Q: The target is a metal-dependent hydrolase from unclassified Candidatus Altiarchaeales.

Target sequence: MQMKISWLGHASIRIETMGRVIYIDPYQIEDKREDADIILITHEHYDHCDIKSVKNIRKHDTTILTTKNAGDKFSGTRNMGIMRPGDVTEIDGIRIIATHSYNINKKFHPKGSGIGFIIESEGKRIYHAGDSDLIPEMEDLQDIDVALLPIGGTYTMNVDDAVNAVKVINPRIAVPIHYGSIVGSRSDADKFLKRVTEETETRVEILENRDMEI

Starting minibinder: SHEDNIERVYRYFLRKYGVTDLDDIEDKFWDLVMENGQDMLDDLLEMIADAEDAGDTAMADALEDVFGEYFV

In silico complex, binder last:
Amino acid sequence: MQMKISWLGHASIRIETMGRVIYIDPYQIEDKREDADIILITHEHYDHCDIKSVKNIRKHDTTILTTKNAGDKFSGTRNMGIMRPGDVTEIDGIRIIATHSYNINKKFHPKGSGIGFIIESEGKRIYHAGDSDLIPEMEDLQDIDVALLPIGGTYTMNVDDAVNAVKVINPRIAVPIHYGSIVGSRSDADKFLKRVTEETETRVEILENRDMEI
Amino acid sequence: SHEDNIERVYRYFLRKYGVTDLDDIEDKFWDLVMENGQDMLDDLLEMIADAEDAGDTAMADALEDVFGEYFV
Repeated sequence: MQMKISWLGHASIRIETMGRVIYIDPYQIEDKREDADIILITHEHYDHCDIKSVKNIRKHDTTILTTKNAGDKFSGTRNMGIMRPGDVTEIDGIRIIATHSYNINKKFHPKGSGIGFIIESEGKRIYHAGDSDLIPEMEDLQDIDVALLPIGGTYTMNVDDAVNAVKVINPRIAVPIHYGSIVGSRSDADKFLKRVTEETETRVEILENRDMEI
Repeated sequence: SHEDNIERVYRYFLRKYGVTDLDDIEDKFWDLVMENGQDMLDDLLEMIADAEDAGDTAMADALEDVFGEYFV
């Protein structure tokens, strides 16, 4: 059994698993796909919570899981669940776990304002950090198969911080996100790949123009 | 003050999008972001660049705070 992971740009991720489609942090999705079973939103900032993108991917029975602040901003919302760090929701054999996600030395993602997610499905654990710095709670993440980590800097981890997060999390695979649109560039992803490969046992996958199956 | 400049940024966008009632200015600004987000993001990036080019660091800082608070 295989999970398919697609990077749609910035922090936006699409996962196919168990015959279901999961989106994380939809942004700049122009096509009317209408295929989402689950939409995960880490926080209310526009680059993670683009209402037009949500409308393009949602179905009548789509479940949206997010923070209170992001949930409060949606109009006409149905099947909405509010999650806080440590909360667990199970949908069709897929477990969704909310994690801590916050800035330490930056001001726009204070502790309590956003979440990350772990998706447990098909014996795999996929971690999306949201807009986080390297935080102590990352030491508690166990058995992460894929870590989707921001590398763009300024408002989230830069490359150096993200390499250190890989060392703390020790995932099988790391995927750089949160670059190439508003902040960061492919050069940052290349540096991340080089550093992680040289300094850890973690494999890096840069998902520009290709999907990953695990 | 910095806070005064941030409020000027809010008022600029509210006026630009035709919002005349300025009670609950931050809630109304969030509504604009949700409705017009990409256009506002593009405008903010241009306004930051213009403020930096003009040497207006106080306004650039305020614009960057609005940008960071709502768009990244």

All structures and changes in binding described here are computed, and none has been checked by experiment.

In the first trial, what does Glu69→His in the binder's third helix do?

A: Predicted binding is about the same. Both residues hydrogen-bond through the backbone to target His45 and rest against target Phe108, so the negative charge seems dispensable. The starting design remains the current lead.

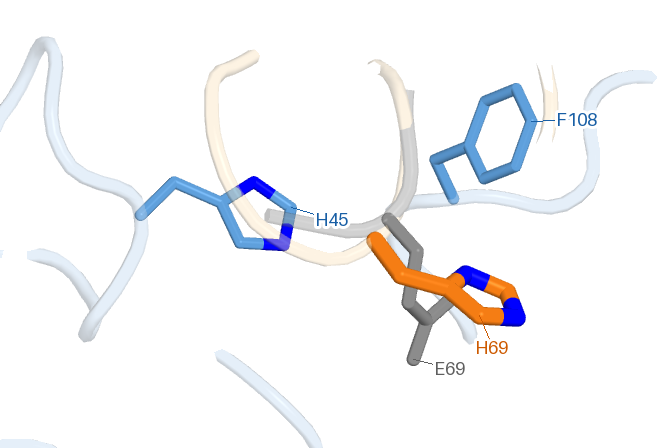
Glu69→His, with the old side chain in gray, the new one in orange and target His45 and Phe108 in blue. These views use one predicted model apiece and draw its polar contacts as dashes; some don't hold up in repeat predictions, and the text doesn't count them.

Q: What about Gln38→Tyr, in the second helix?

A: Predicted affinity falls sharply. Glutamine hydrogen-bonds to target Tyr27 and Gln28. Tyrosine loses both bonds, though it touches target Gln28 and keeps the packing and backbone bond with target Tyr46. Its large ring may fit this polar spot poorly.

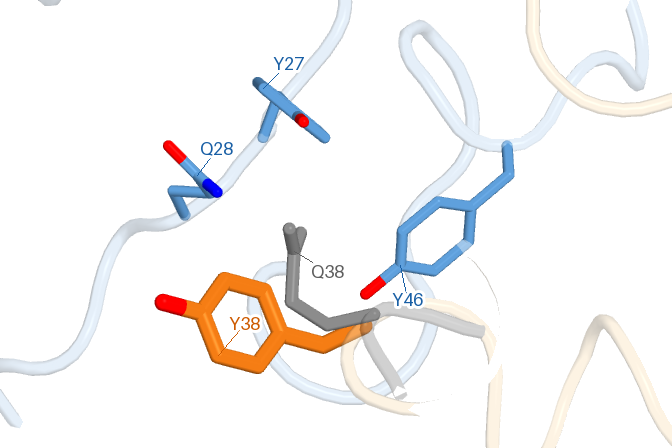
Gln38→Tyr beside target Tyr27, Gln28 and Tyr46.

Q: And Asp65→Gly, in the third helix?

A: That variant is predicted to bind more weakly. Aspartate forms a salt bridge with target Lys107 and lies against target Phe108. Glycine keeps neither contact, and its flexibility may also loosen the helix.

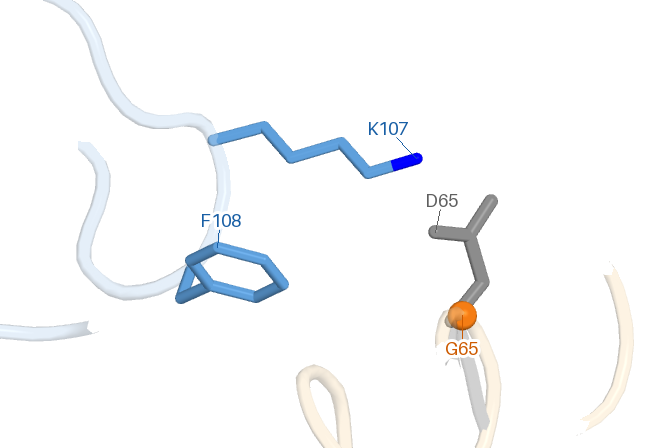
Asp65→Gly with target Lys107 and Phe108.

Q: How does Phe71→Arg fare, at the end of that helix?

A: It is a far poorer predicted binder. Phenylalanine sits against target Tyr46, whereas arginine cannot be placed reliably. A flexible, charged side chain is probably a poor substitute for one ring meeting another.

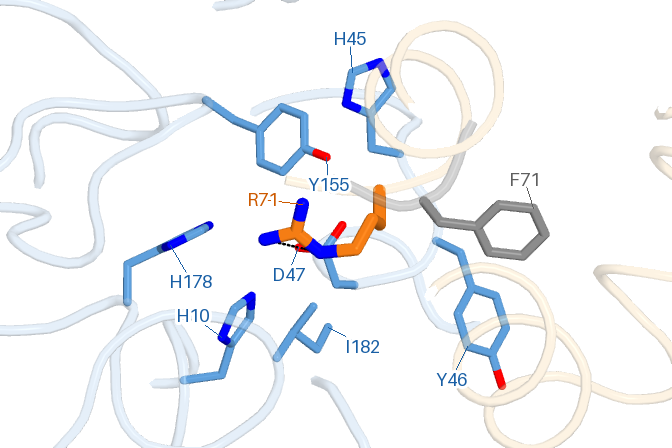
Phe71→Arg amid target residues including His45, Tyr46 and Asp47.

Q: What happens with Glu69→Tyr?

A: Predicted affinity hardly moves, and the swap is not kept. Tyrosine preserves the backbone bond to target His45 and the contact with target Phe108, and also reaches target Lys107. The added contact brings no evident benefit.

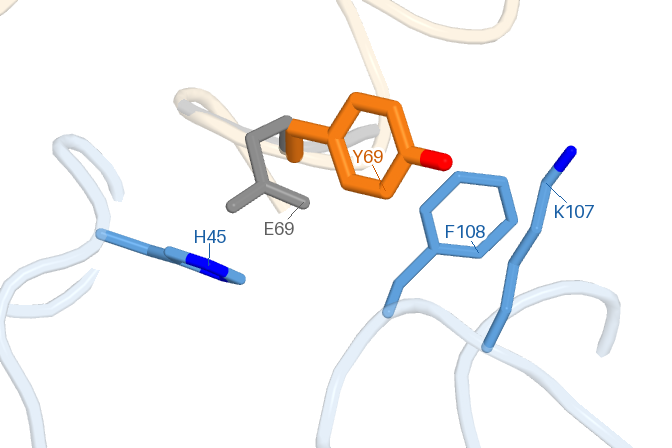
Glu69→Tyr near target His45, Lys107 and Phe108.

Q: And Gln38→Pro?

A: Predicted binding is much weaker. Proline still touches target Tyr46, but the backbone bond to it disappears, as do the hydrogen bonds to target Tyr27 and Gln28. Proline has a constrained backbone and no amide hydrogen, so it may also distort the second helix.

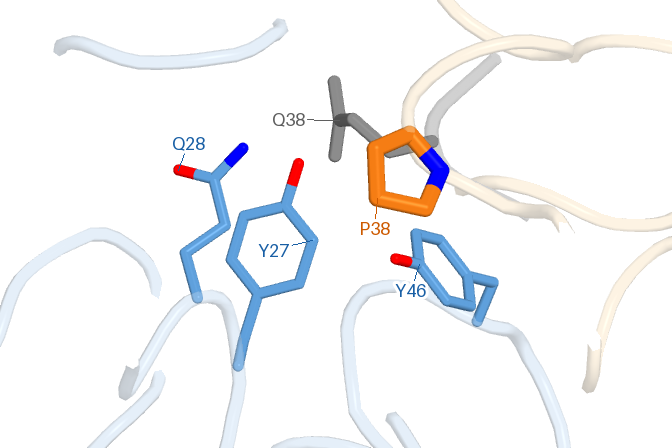
Gln38→Pro with target Tyr27, Gln28 and Tyr46.

Q: What does Gly68→Ala do in the third helix?

A: Predicted affinity decreases. Glycine only grazes target His45, Phe108 and Tyr155. Alanine presses against the latter two, while binder Leu41 loses contact with target Ile182. Even a methyl group may be enough to shift how the binder sits.

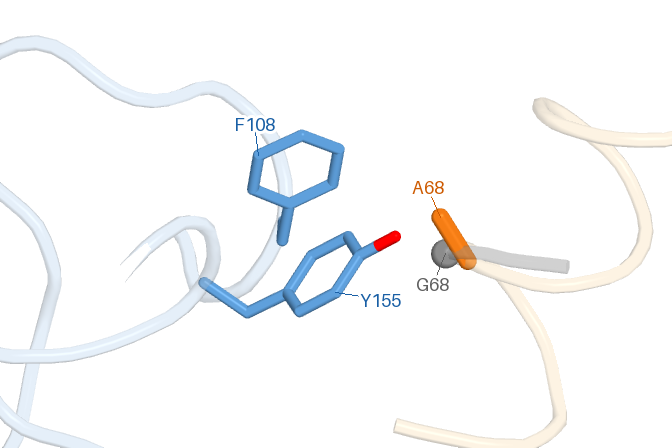
Gly68→Ala beside target Phe108 and Tyr155.

Q: How about Leu41→Trp, in the second helix?

A: This is a poorer predicted binder. Tryptophan keeps leucine's contacts with target Tyr46 and Ile182 and adds target Asp47, which also gains a backbone bond with binder Phe71. However, binder Gln38 loses its bond to target Tyr27 and its packing against target Tyr46, and binder Phe67 leaves target Tyr155. The bulky ring seems to displace its neighbors.

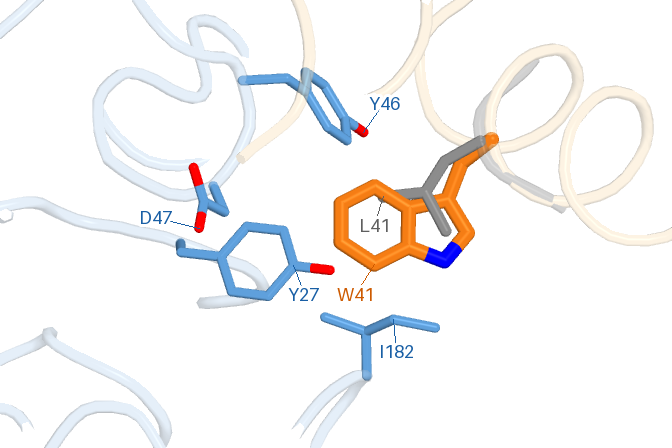
Leu41→Trp among target Tyr27, Tyr46, Asp47 and Ile182.

Q: And Phe67→Leu, in the third helix?

A: Predicted affinity rises, and this variant becomes the current lead. Phenylalanine touches target Tyr155 and Ile182. Leucine touches only the former here, but binder Glu64 gains a backbone hydrogen bond to that same tyrosine. A smaller hydrophobic side chain may let the helix settle closer.

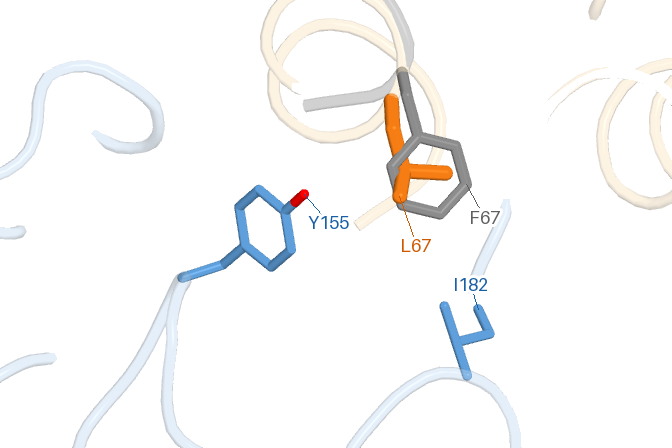
Phe67→Leu with target Tyr155 and Ile182.

Q: What comes of Phe71→Trp?

A: It is predicted to bind more weakly than the current lead. Tryptophan still meets target Tyr46 and adds a bond between its backbone and that of target Asp47, but binder Leu41 loses its contact with target Tyr46. The larger ring may disturb their shared packing.

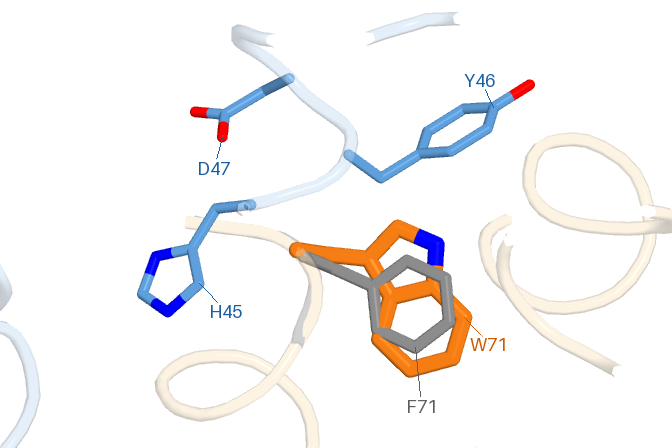
Phe71→Trp near target His45, Tyr46 and Asp47.

Q: What about His2→Asp, in the first helix?

A: Predicted binding is essentially unchanged, so the current lead stands. Histidine merely brushes target Lys107, and aspartate makes no lasting contact despite a charge that could attract lysine. The position appears peripheral.

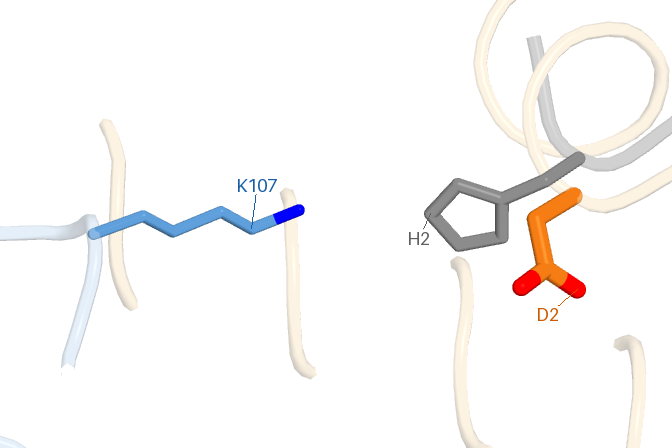
His2→Asp with target Lys107.

Q: How does Gln38→Ser fare?

A: Predicted affinity stays about level, and glutamine is retained. In the current lead, it hydrogen-bonds to target Gln28 and has both packing and a backbone bond with target Tyr46. Serine keeps only the backbone bond, while binder Glu69 regains contact with target Phe108. Lost side-chain bonds alone therefore seem unlikely to explain the tyrosine and proline results, and bulk and backbone shape may matter more.

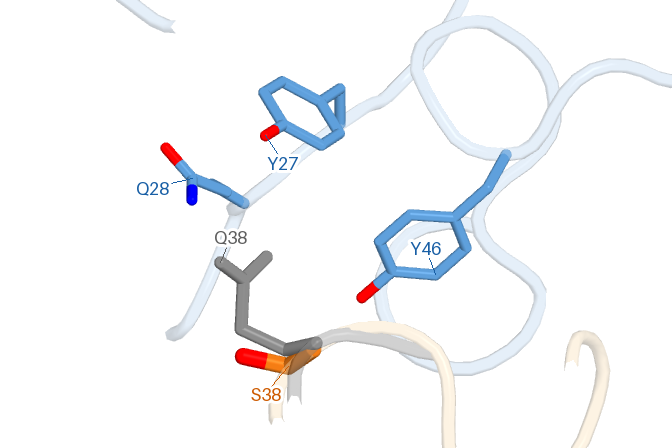
Gln38→Ser beside target Tyr27, Gln28 and Tyr46.

Q: And Leu67→Tyr?

A: Predicted affinity falls steeply. Tyrosine touches target Ile182 as well as Tyr155, but binder Glu64 loses its backbone bond to target Tyr155. That bond is also absent with phenylalanine, suggesting that an aromatic ring here holds the helix away. The hydroxyl may add a cost of its own.

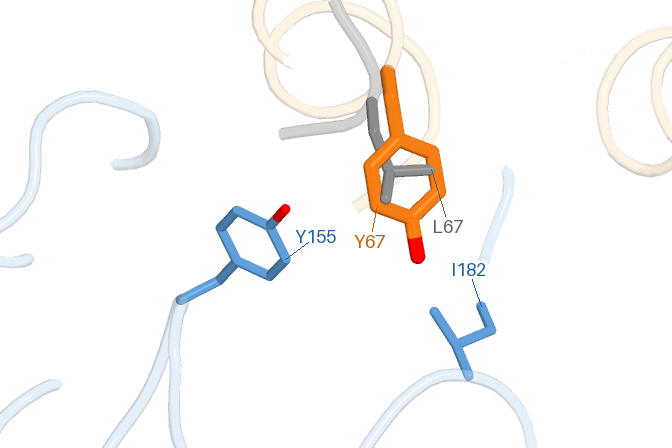
Leu67→Tyr with target Tyr155 and Ile182.

Q: What is the effect of Phe71→Asn?

A: The variant is predicted to bind far more weakly. Phenylalanine rests against target Tyr46, while asparagine makes only glancing contact with target His45, Tyr46, Asp47 and Ile182. A short polar side chain probably cannot replace the ring's broad hydrophobic surface.

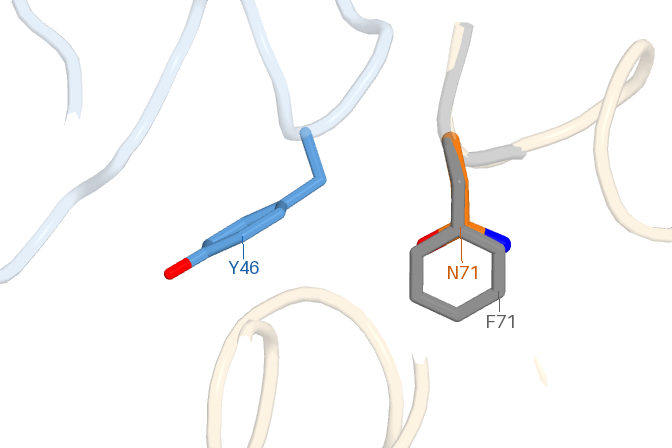
Phe71→Asn beside target Tyr46.

Q: What does Glu64→Met do in the third helix?

A: The variant is predicted to bind more tightly and becomes the current lead, carrying Leu67 along. Both residues make the same backbone bond to target Tyr155, so the contacts do not explain the gain. An uncharged side chain may simply be easier to accommodate near that ring.

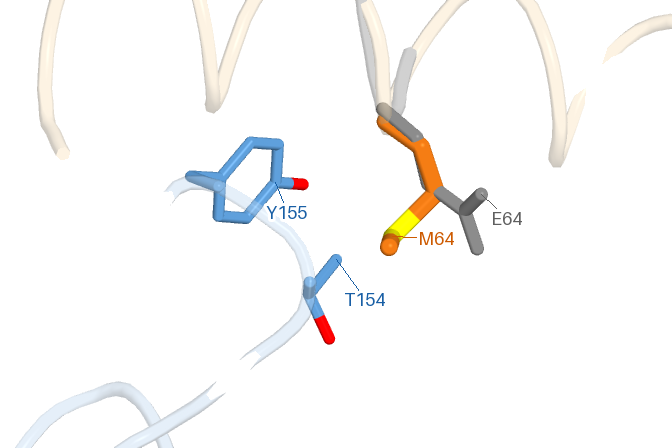
Glu64→Met near target Thr154 and Tyr155.

Q: How about Gly68→Val?

A: Predicted binding is far weaker. Valine lodges against target Phe108, which glycine only skims. Binder Asp65 loses that partner, and both the backbone bond of binder Met64 and the packing of binder Leu67 with target Tyr155 disappear. As with alanine, there seems to be too little room for a side chain.

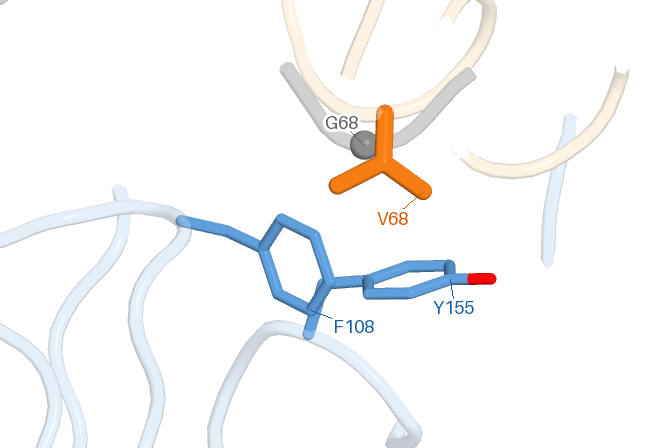
Gly68→Val beside target Phe108 and Tyr155.

Q: What happens with Tyr70→Phe, in the same helix?

A: There is little change in predicted affinity, and the swap is not carried forward. Either residue bonds to target Tyr46 backbone to backbone, an interaction that does not involve the hydroxyl.

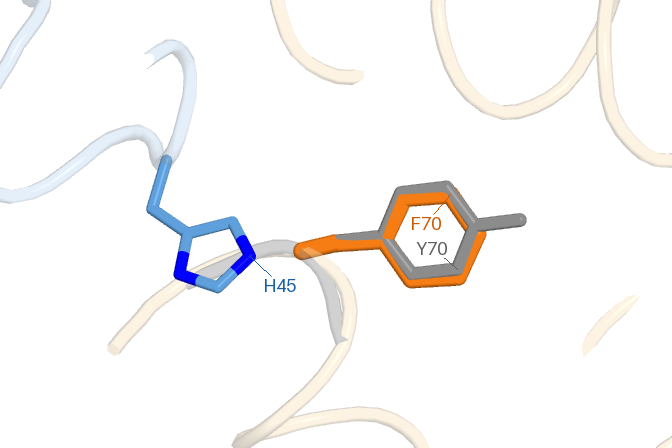
Tyr70→Phe near target His45.

Q: And Leu41→Ile?

A: It is about as good a predicted binder as the current lead, which stays in place. Like leucine, isoleucine meets target Tyr46 and Ile182. Binder Asp65 gains packing against target Lys107, while binder Gln38 loses its backbone bond and packing with target Tyr46. A hydrophobic residue of the same size appears to be tolerated.

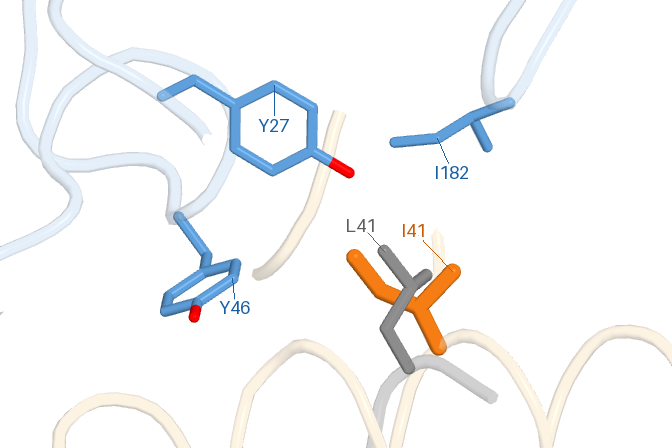
Leu41→Ile with target Tyr27, Tyr46 and Ile182.

Q: Which design ranks best overall?

A: The one combining Phe67→Leu and Glu64→Met. It is predicted to bind much more tightly than the start, and its interface is modelled with confidence.

Final sequence: SHEDNIERVYRYFLRKYGVTDLDDIEDKFWDLVMENGQDMLDDLLEMIADAEDAGDTAMADALMDVLGEYFV

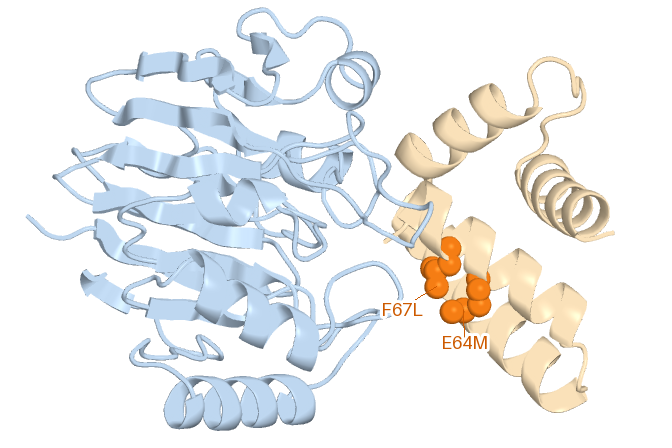
The whole final complex, with the target in pale blue, the binder in pale orange and the changed side chains, Met64 and Leu67, as orange spheres.

Q: What does this target want from a binder?

A: The predictions favor closely fitted hydrophobic side chains and backbone hydrogen bonds against the target's loops. Around target Tyr46, they favor phenylalanine at binder position 71 and leucine or isoleucine at 41, with glutamine or serine at 38. Around target Tyr155 and Phe108, they favor binder Met64, Leu67 and Gly68, with binder Asp65 pairing with target Lys107.

Binder positions 69 and 70 bond through their backbones and accept the replacements tried. Binder Trp30, Val33, Met34 and Val72 also line the interface, though no trial tests their preferences.

The predictions argue against tyrosine or proline at binder position 38, tryptophan at 41, glycine at 65, aromatic rings at 67, a side chain at 68, and polar or larger residues at 71. Overall, they favor a side chain that leaves neighboring contacts intact over one that adds contacts through bulk.